Substitutions in an antibody Fv against the YcgL domain-containing protein PputGB1_4120

The target was PputGB1_4120 from Pseudomonas putida: MKRICSIYKSPRKNEMYLYVLKADGLERVPEGLLPFFGTPMHAFDLVLSPERKLAREDITKVLENLDNQGYHLQMPPAEDEYIEHLPEELLRRNDPV

The starting Fv, numbered sequentially along each chain, was: VH: QVQLVQSGAEVKKPGASVKVSCKAFGYDFTDNLMHWVRQAPGQGLEWVGWISPKSGHTNYAQKFQGRVTMTRDTSISTAYMELSRLRSDDTAVYYCARGRRSSLGLLGLDYWGQGTMVTVSS VL: DIQMTQSPSSVSASVGDRVTIACRASQSIFMALNWYQQRPGKAPQLLIYAADKLYSGVPSRFSGSGSGTDFTLTINSLQPEDFATYYCQQNFNYPVTFGGGTKLEIK

Every structure and outcome here reflects a computed prediction of the interface, and none was measured in a laboratory.

The first mutant, heavy p.His57Arg with light p.Asn91Arg, was predicted to be very harmful. Heavy His57 had rested against target Asp24 and Arg28 and hydrogen-bonded to Glu27, while light Asn91 had bonded backbone to backbone with target Gly32. The mutant could not be placed reliably, so contacts could not explain the loss.

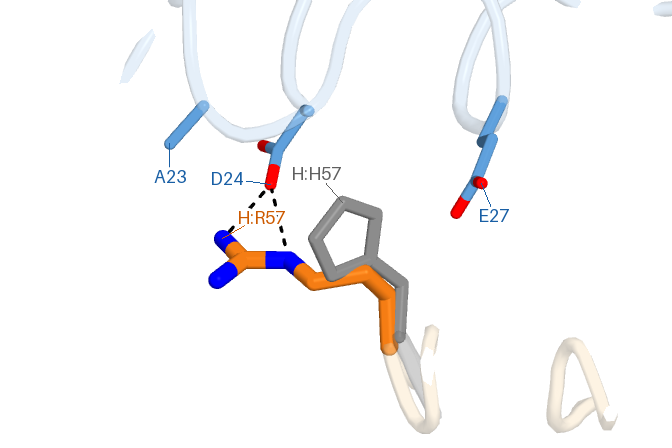
Heavy p.His57Arg near target Ala23, Asp24 and Glu27, with the old side chain overlaid in gray, the new one in orange and the target in blue. The close-ups each come from a single predicted structure, whose polar contacts are dashed; only those that persist from model to model count as bonds in the text.

Heavy p.His57Asn alone was expected to help, and it became the running best. The asparagine kept the bond to target Glu27 and the packing against Arg28, and now hydrogen-bonded to Asp24. A small amide probably suited the space between these two carboxylates. Nearby, heavy Leu107 replaced heavy Leu106 against target Pro35.

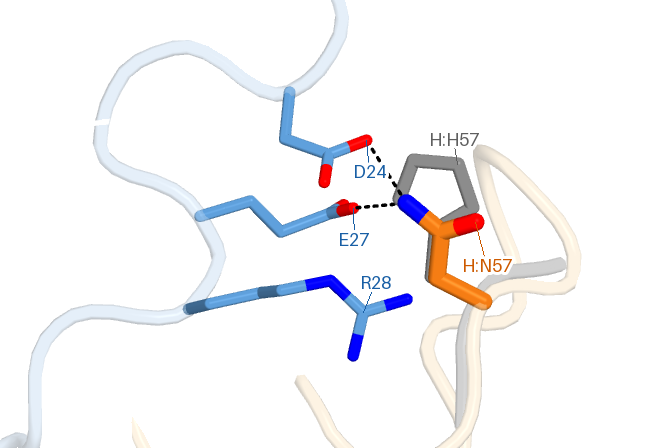
Heavy p.His57Asn with target Asp24, Glu27 and Arg28.

Combining heavy p.Leu107Ser with light p.Asn91Tyr was predicted to hurt badly. It removed the leucine lying on target Pro35 and put a large ring beside Gly32. No dependable pose emerged, and neither substitution could be singled out.

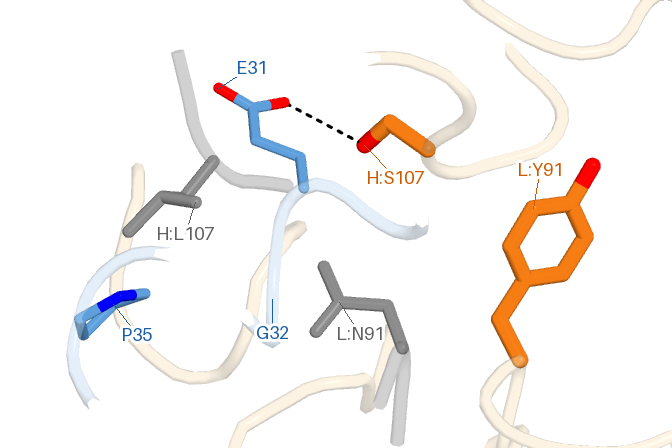
Light p.Asn91Tyr and heavy p.Leu107Ser with target Glu31, Gly32 and Pro35.

Heavy p.His35Tyr was predicted to be harmless but no better, and was not kept. The histidine had hydrogen-bonded to target Glu31, whereas the tyrosine made no lasting contact. Heavy Arg101 gained a salt bridge to that glutamate, which may have compensated.

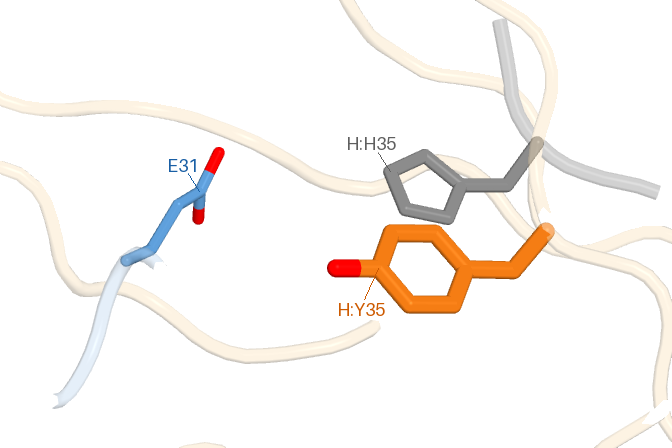
Heavy p.His35Tyr with target Glu31.

Light p.Asn93Leu was expected to make little difference and was also set aside. The hydrogen bond to target Tyr71 disappeared, and the leucine only grazed that residue and Pro30. New bonds from heavy Asn59 to target Arg28 and the Gln69 backbone perhaps offset this and other losses at Glu31 and Pro35.

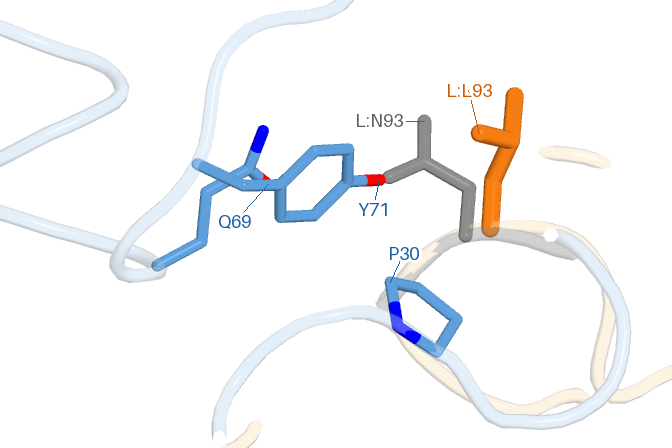
Light p.Asn93Leu with target Pro30, Gln69 and Tyr71.

Together, heavy p.Thr58Tyr and heavy p.Gly99His were predicted to be harmful. Heavy position 58 kept its backbone bond to target Arg28. The histidine pressed against target Glu31, which the glycine had only brushed, and heavy His35 and Arg100 lost their bonds to it. Crowding of the glutamate was a plausible cause, though the substitutions were not tested apart.

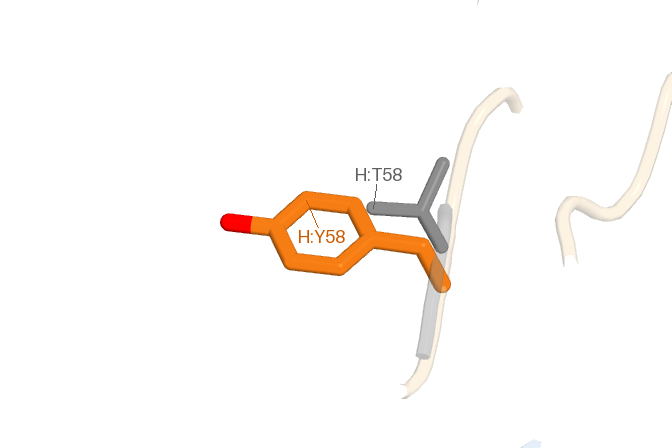
Heavy p.Thr58Tyr, with no target residue near enough to draw.

Light p.Asn93Gln with light p.Val96Tyr was expected to help greatly, and both joined the running best. The glutamine gave up the bond to target Tyr71. Where the valine had made no stable contact, light Tyr96 packed against target Pro30 and Glu31 and hydrogen-bonded to both the backbone and side chain of Glu31. Its reach and hydroxyl probably explained the gain, although heavy Asn57 and Asn59 also added bonds to target Arg28.

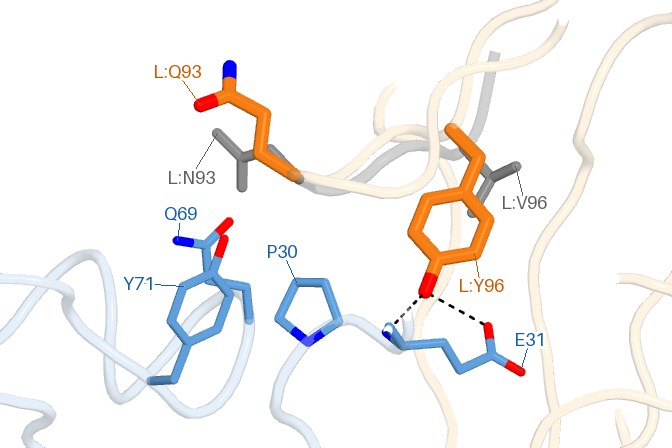
Light p.Asn93Gln and p.Val96Tyr with target Pro30, Glu31, Gln69 and Tyr71.

The next mutant, light p.Phe30Leu with the reversion light p.Tyr96Val, was predicted to be very harmful. The leucine still met target Phe36, but the valine lost all the tyrosine's contacts with Pro30 and Glu31. That fitted an important role for light Tyr96, without excluding a cost from the leucine.

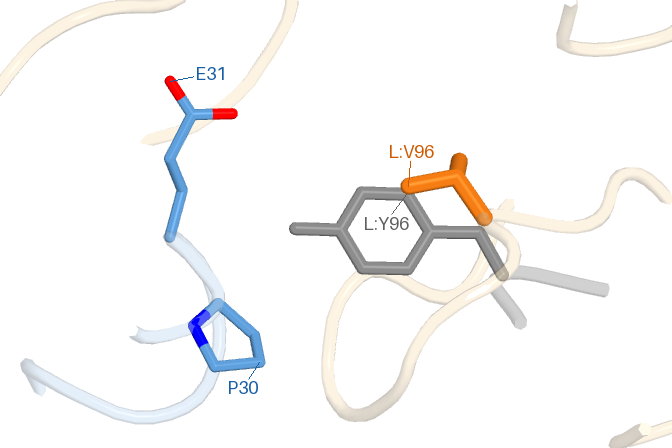
Light p.Tyr96Val with target Pro30 and Glu31.

Pairing light p.Asn91Asp with light p.Tyr96Val was likewise expected to hurt severely. It removed the tyrosine's bonds to target Glu31 and introduced a negative charge near that acid. Repulsion was possible, but there was no trustworthy pose to show it.

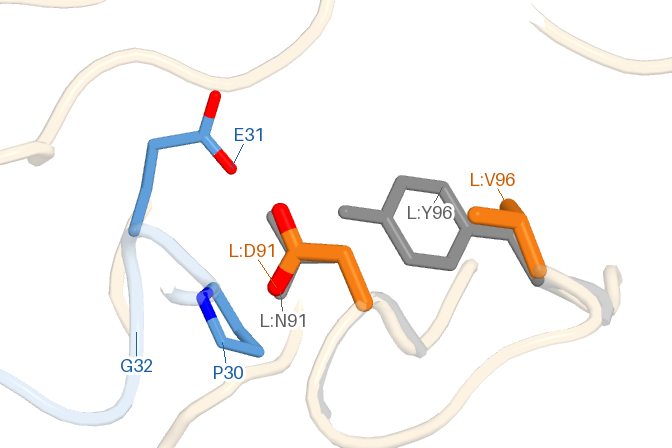
Light p.Asn91Asp and p.Tyr96Val, overlaid on the old binder, with target Pro30, Glu31 and Gly32.

Heavy p.Met34Ile with light p.Asn91Tyr was predicted to be neutral, leaving the running best unchanged. Neither residue at heavy position 34 engaged the target steadily. Light Tyr91 kept the backbone bond to target Gly32 and added packing against Glu31 and Gly32. Tyrosine could therefore fit, so its earlier failure may have reflected heavy Ser107 or the different background, which lacked light Tyr96.

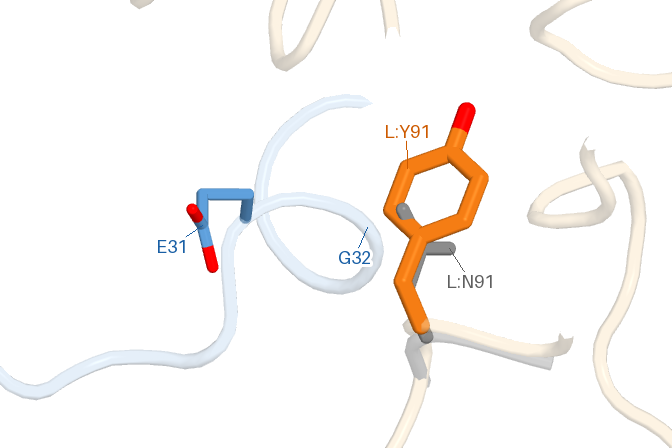
Light p.Asn91Tyr with target Glu31 and Gly32.

Heavy p.Thr58Val with heavy p.Gly99Asn was expected to help slightly, and both were carried forward. The valine preserved the backbone bond to target Arg28. Heavy Asn99 and light Asn91 gained hydrogen bonds to target Glu31 as heavy His35 lost its own. The compact amide seemed a better partner for the glutamate than heavy His99 had been.

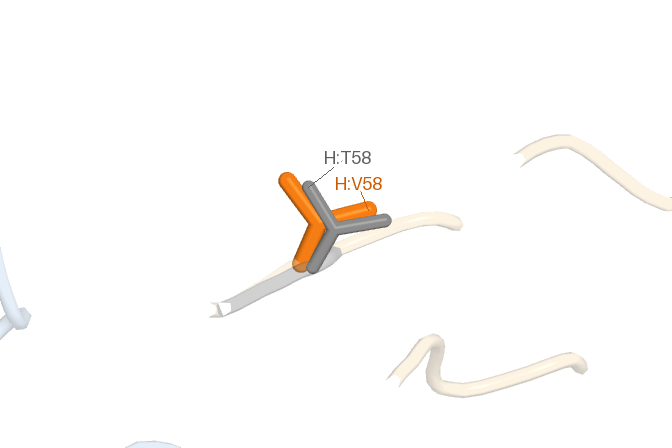
Heavy p.Thr58Val, with no target residue within drawing range.

The reversion heavy p.Val58Thr, made with heavy p.Arg101Ser, was predicted to be harmless and was not adopted. The backbone bond to target Arg28 persisted, while the serine lost the arginine's packing and salt bridge with Glu27. That bridge appeared dispensable, though a regained bond from heavy Asn57 to target Arg28 may have masked a cost.

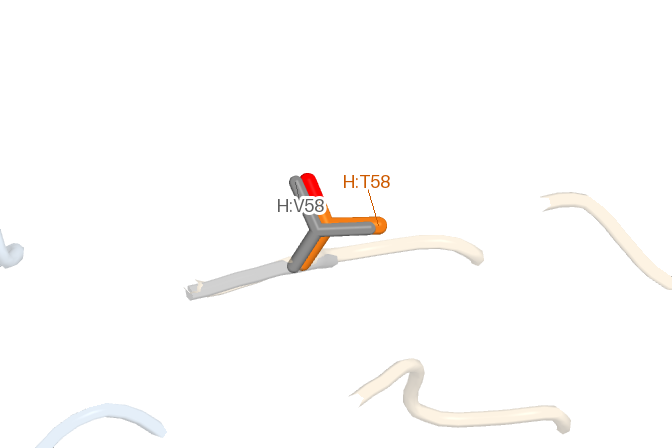
Heavy p.Val58Thr, with no target residue close enough to show.

Heavy p.Val58Ala with light p.Phe30Leu was expected to hurt a great deal. The alanine lost the backbone bond to target Arg28. The leucine stayed on target Phe36 but traded Pro35 for Ile83, while light Phe92 left target Phe36 and light Tyr96 lost a bond to target Glu31. Smaller side chains on both chains may have let the interface shift.

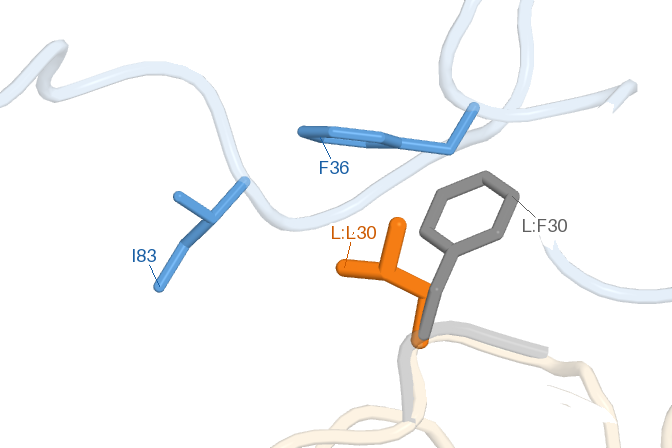
Light p.Phe30Leu, overlaid on the old binder, with target Phe36 and Ile83.

On its own, light p.Phe92Leu was predicted to be slightly harmful. The phenylalanine had covered target Leu33 and Phe36, whereas the leucine reached only Leu33, and neighbouring contacts with Pro35 lapsed. The broader ring apparently spanned this hydrophobic patch better.

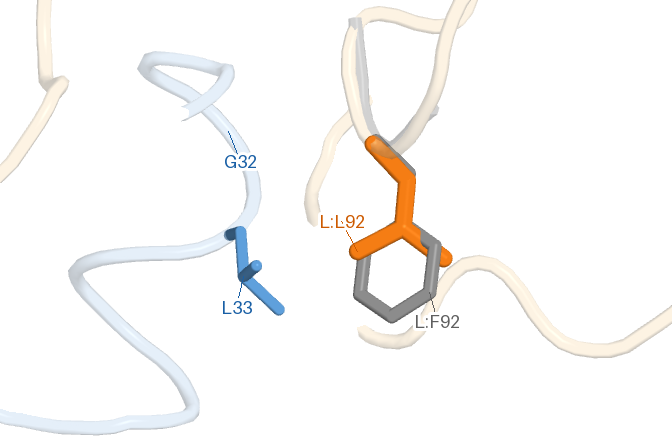
Light p.Phe92Leu, overlaid on the old binder, with target Gly32 and Leu33.

Heavy p.Asn57Tyr was expected to hurt sharply. The tyrosine bonded to target Asp24 and the Ala23 backbone and lay across Asp24, Glu27 and Arg28. However, target Glu27 lost its hydrogen bonds from heavy positions 52, 55 and 57. The ring probably disrupted a polar network worth more than its added packing.

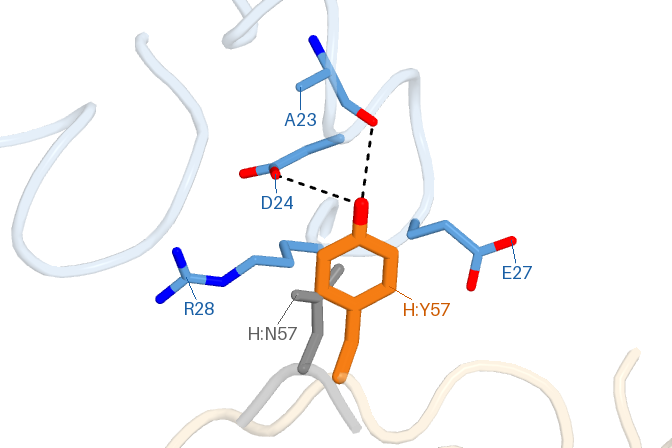
Heavy p.Asn57Tyr with target Ala23, Asp24, Glu27 and Arg28.

The best design overall, predicted to be far better than the start, carried heavy p.His57Asn, p.Thr58Val and p.Gly99Asn with light p.Asn93Gln and p.Val96Tyr: VH: QVQLVQSGAEVKKPGASVKVSCKAFGYDFTDNLMHWVRQAPGQGLEWVGWISPKSGNVNYAQKFQGRVTMTRDTSISTAYMELSRLRSDDTAVYYCARNRRSSLGLLGLDYWGQGTMVTVSS VL: DIQMTQSPSSVSASVGDRVTIACRASQSIFMALNWYQQRPGKAPQLLIYAADKLYSGVPSRFSGSGSGTDFTLTINSLQPEDFATYYCQQNFQYPYTFGGGTKLEIK

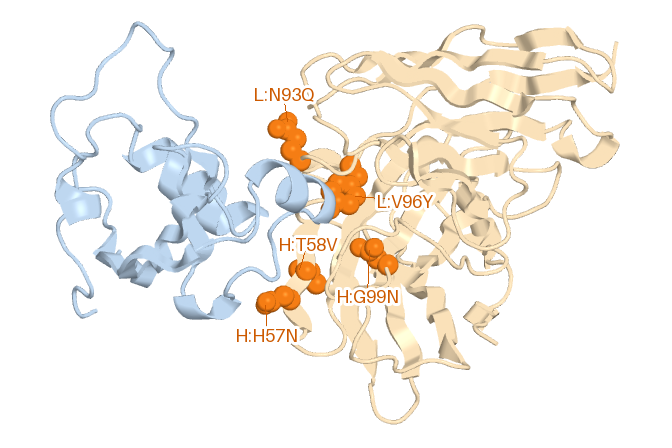
The final complex, with the target pale blue, the binder pale orange and the substituted side chains as orange spheres.

The predictions favored neutral hydrogen-bond donors around the target's acids. For target Glu27 that meant small polar residues, heavy Ser52, Ser55 and Asn57, the last also reaching target Asp24. For target Glu31 it meant light Tyr96, supported by light Asn91 and heavy Asn99, although the evidence came from paired substitutions. Aromatic rings carried much of the packing, with heavy Trp50 and light Tyr94 at target Arg28, and light Phe30 and Phe92 over target Leu33, Pro35 and Phe36. Heavy positions 35 and 101 and light position 93 tolerated change. The predictions disfavored bulk at heavy 57 and, mildly, leucine at light 92. With less certain attribution, they also disfavored alanine at heavy 58, histidine at heavy 99, leucine at light 30, a charge at light 91 and the loss of light Tyr96.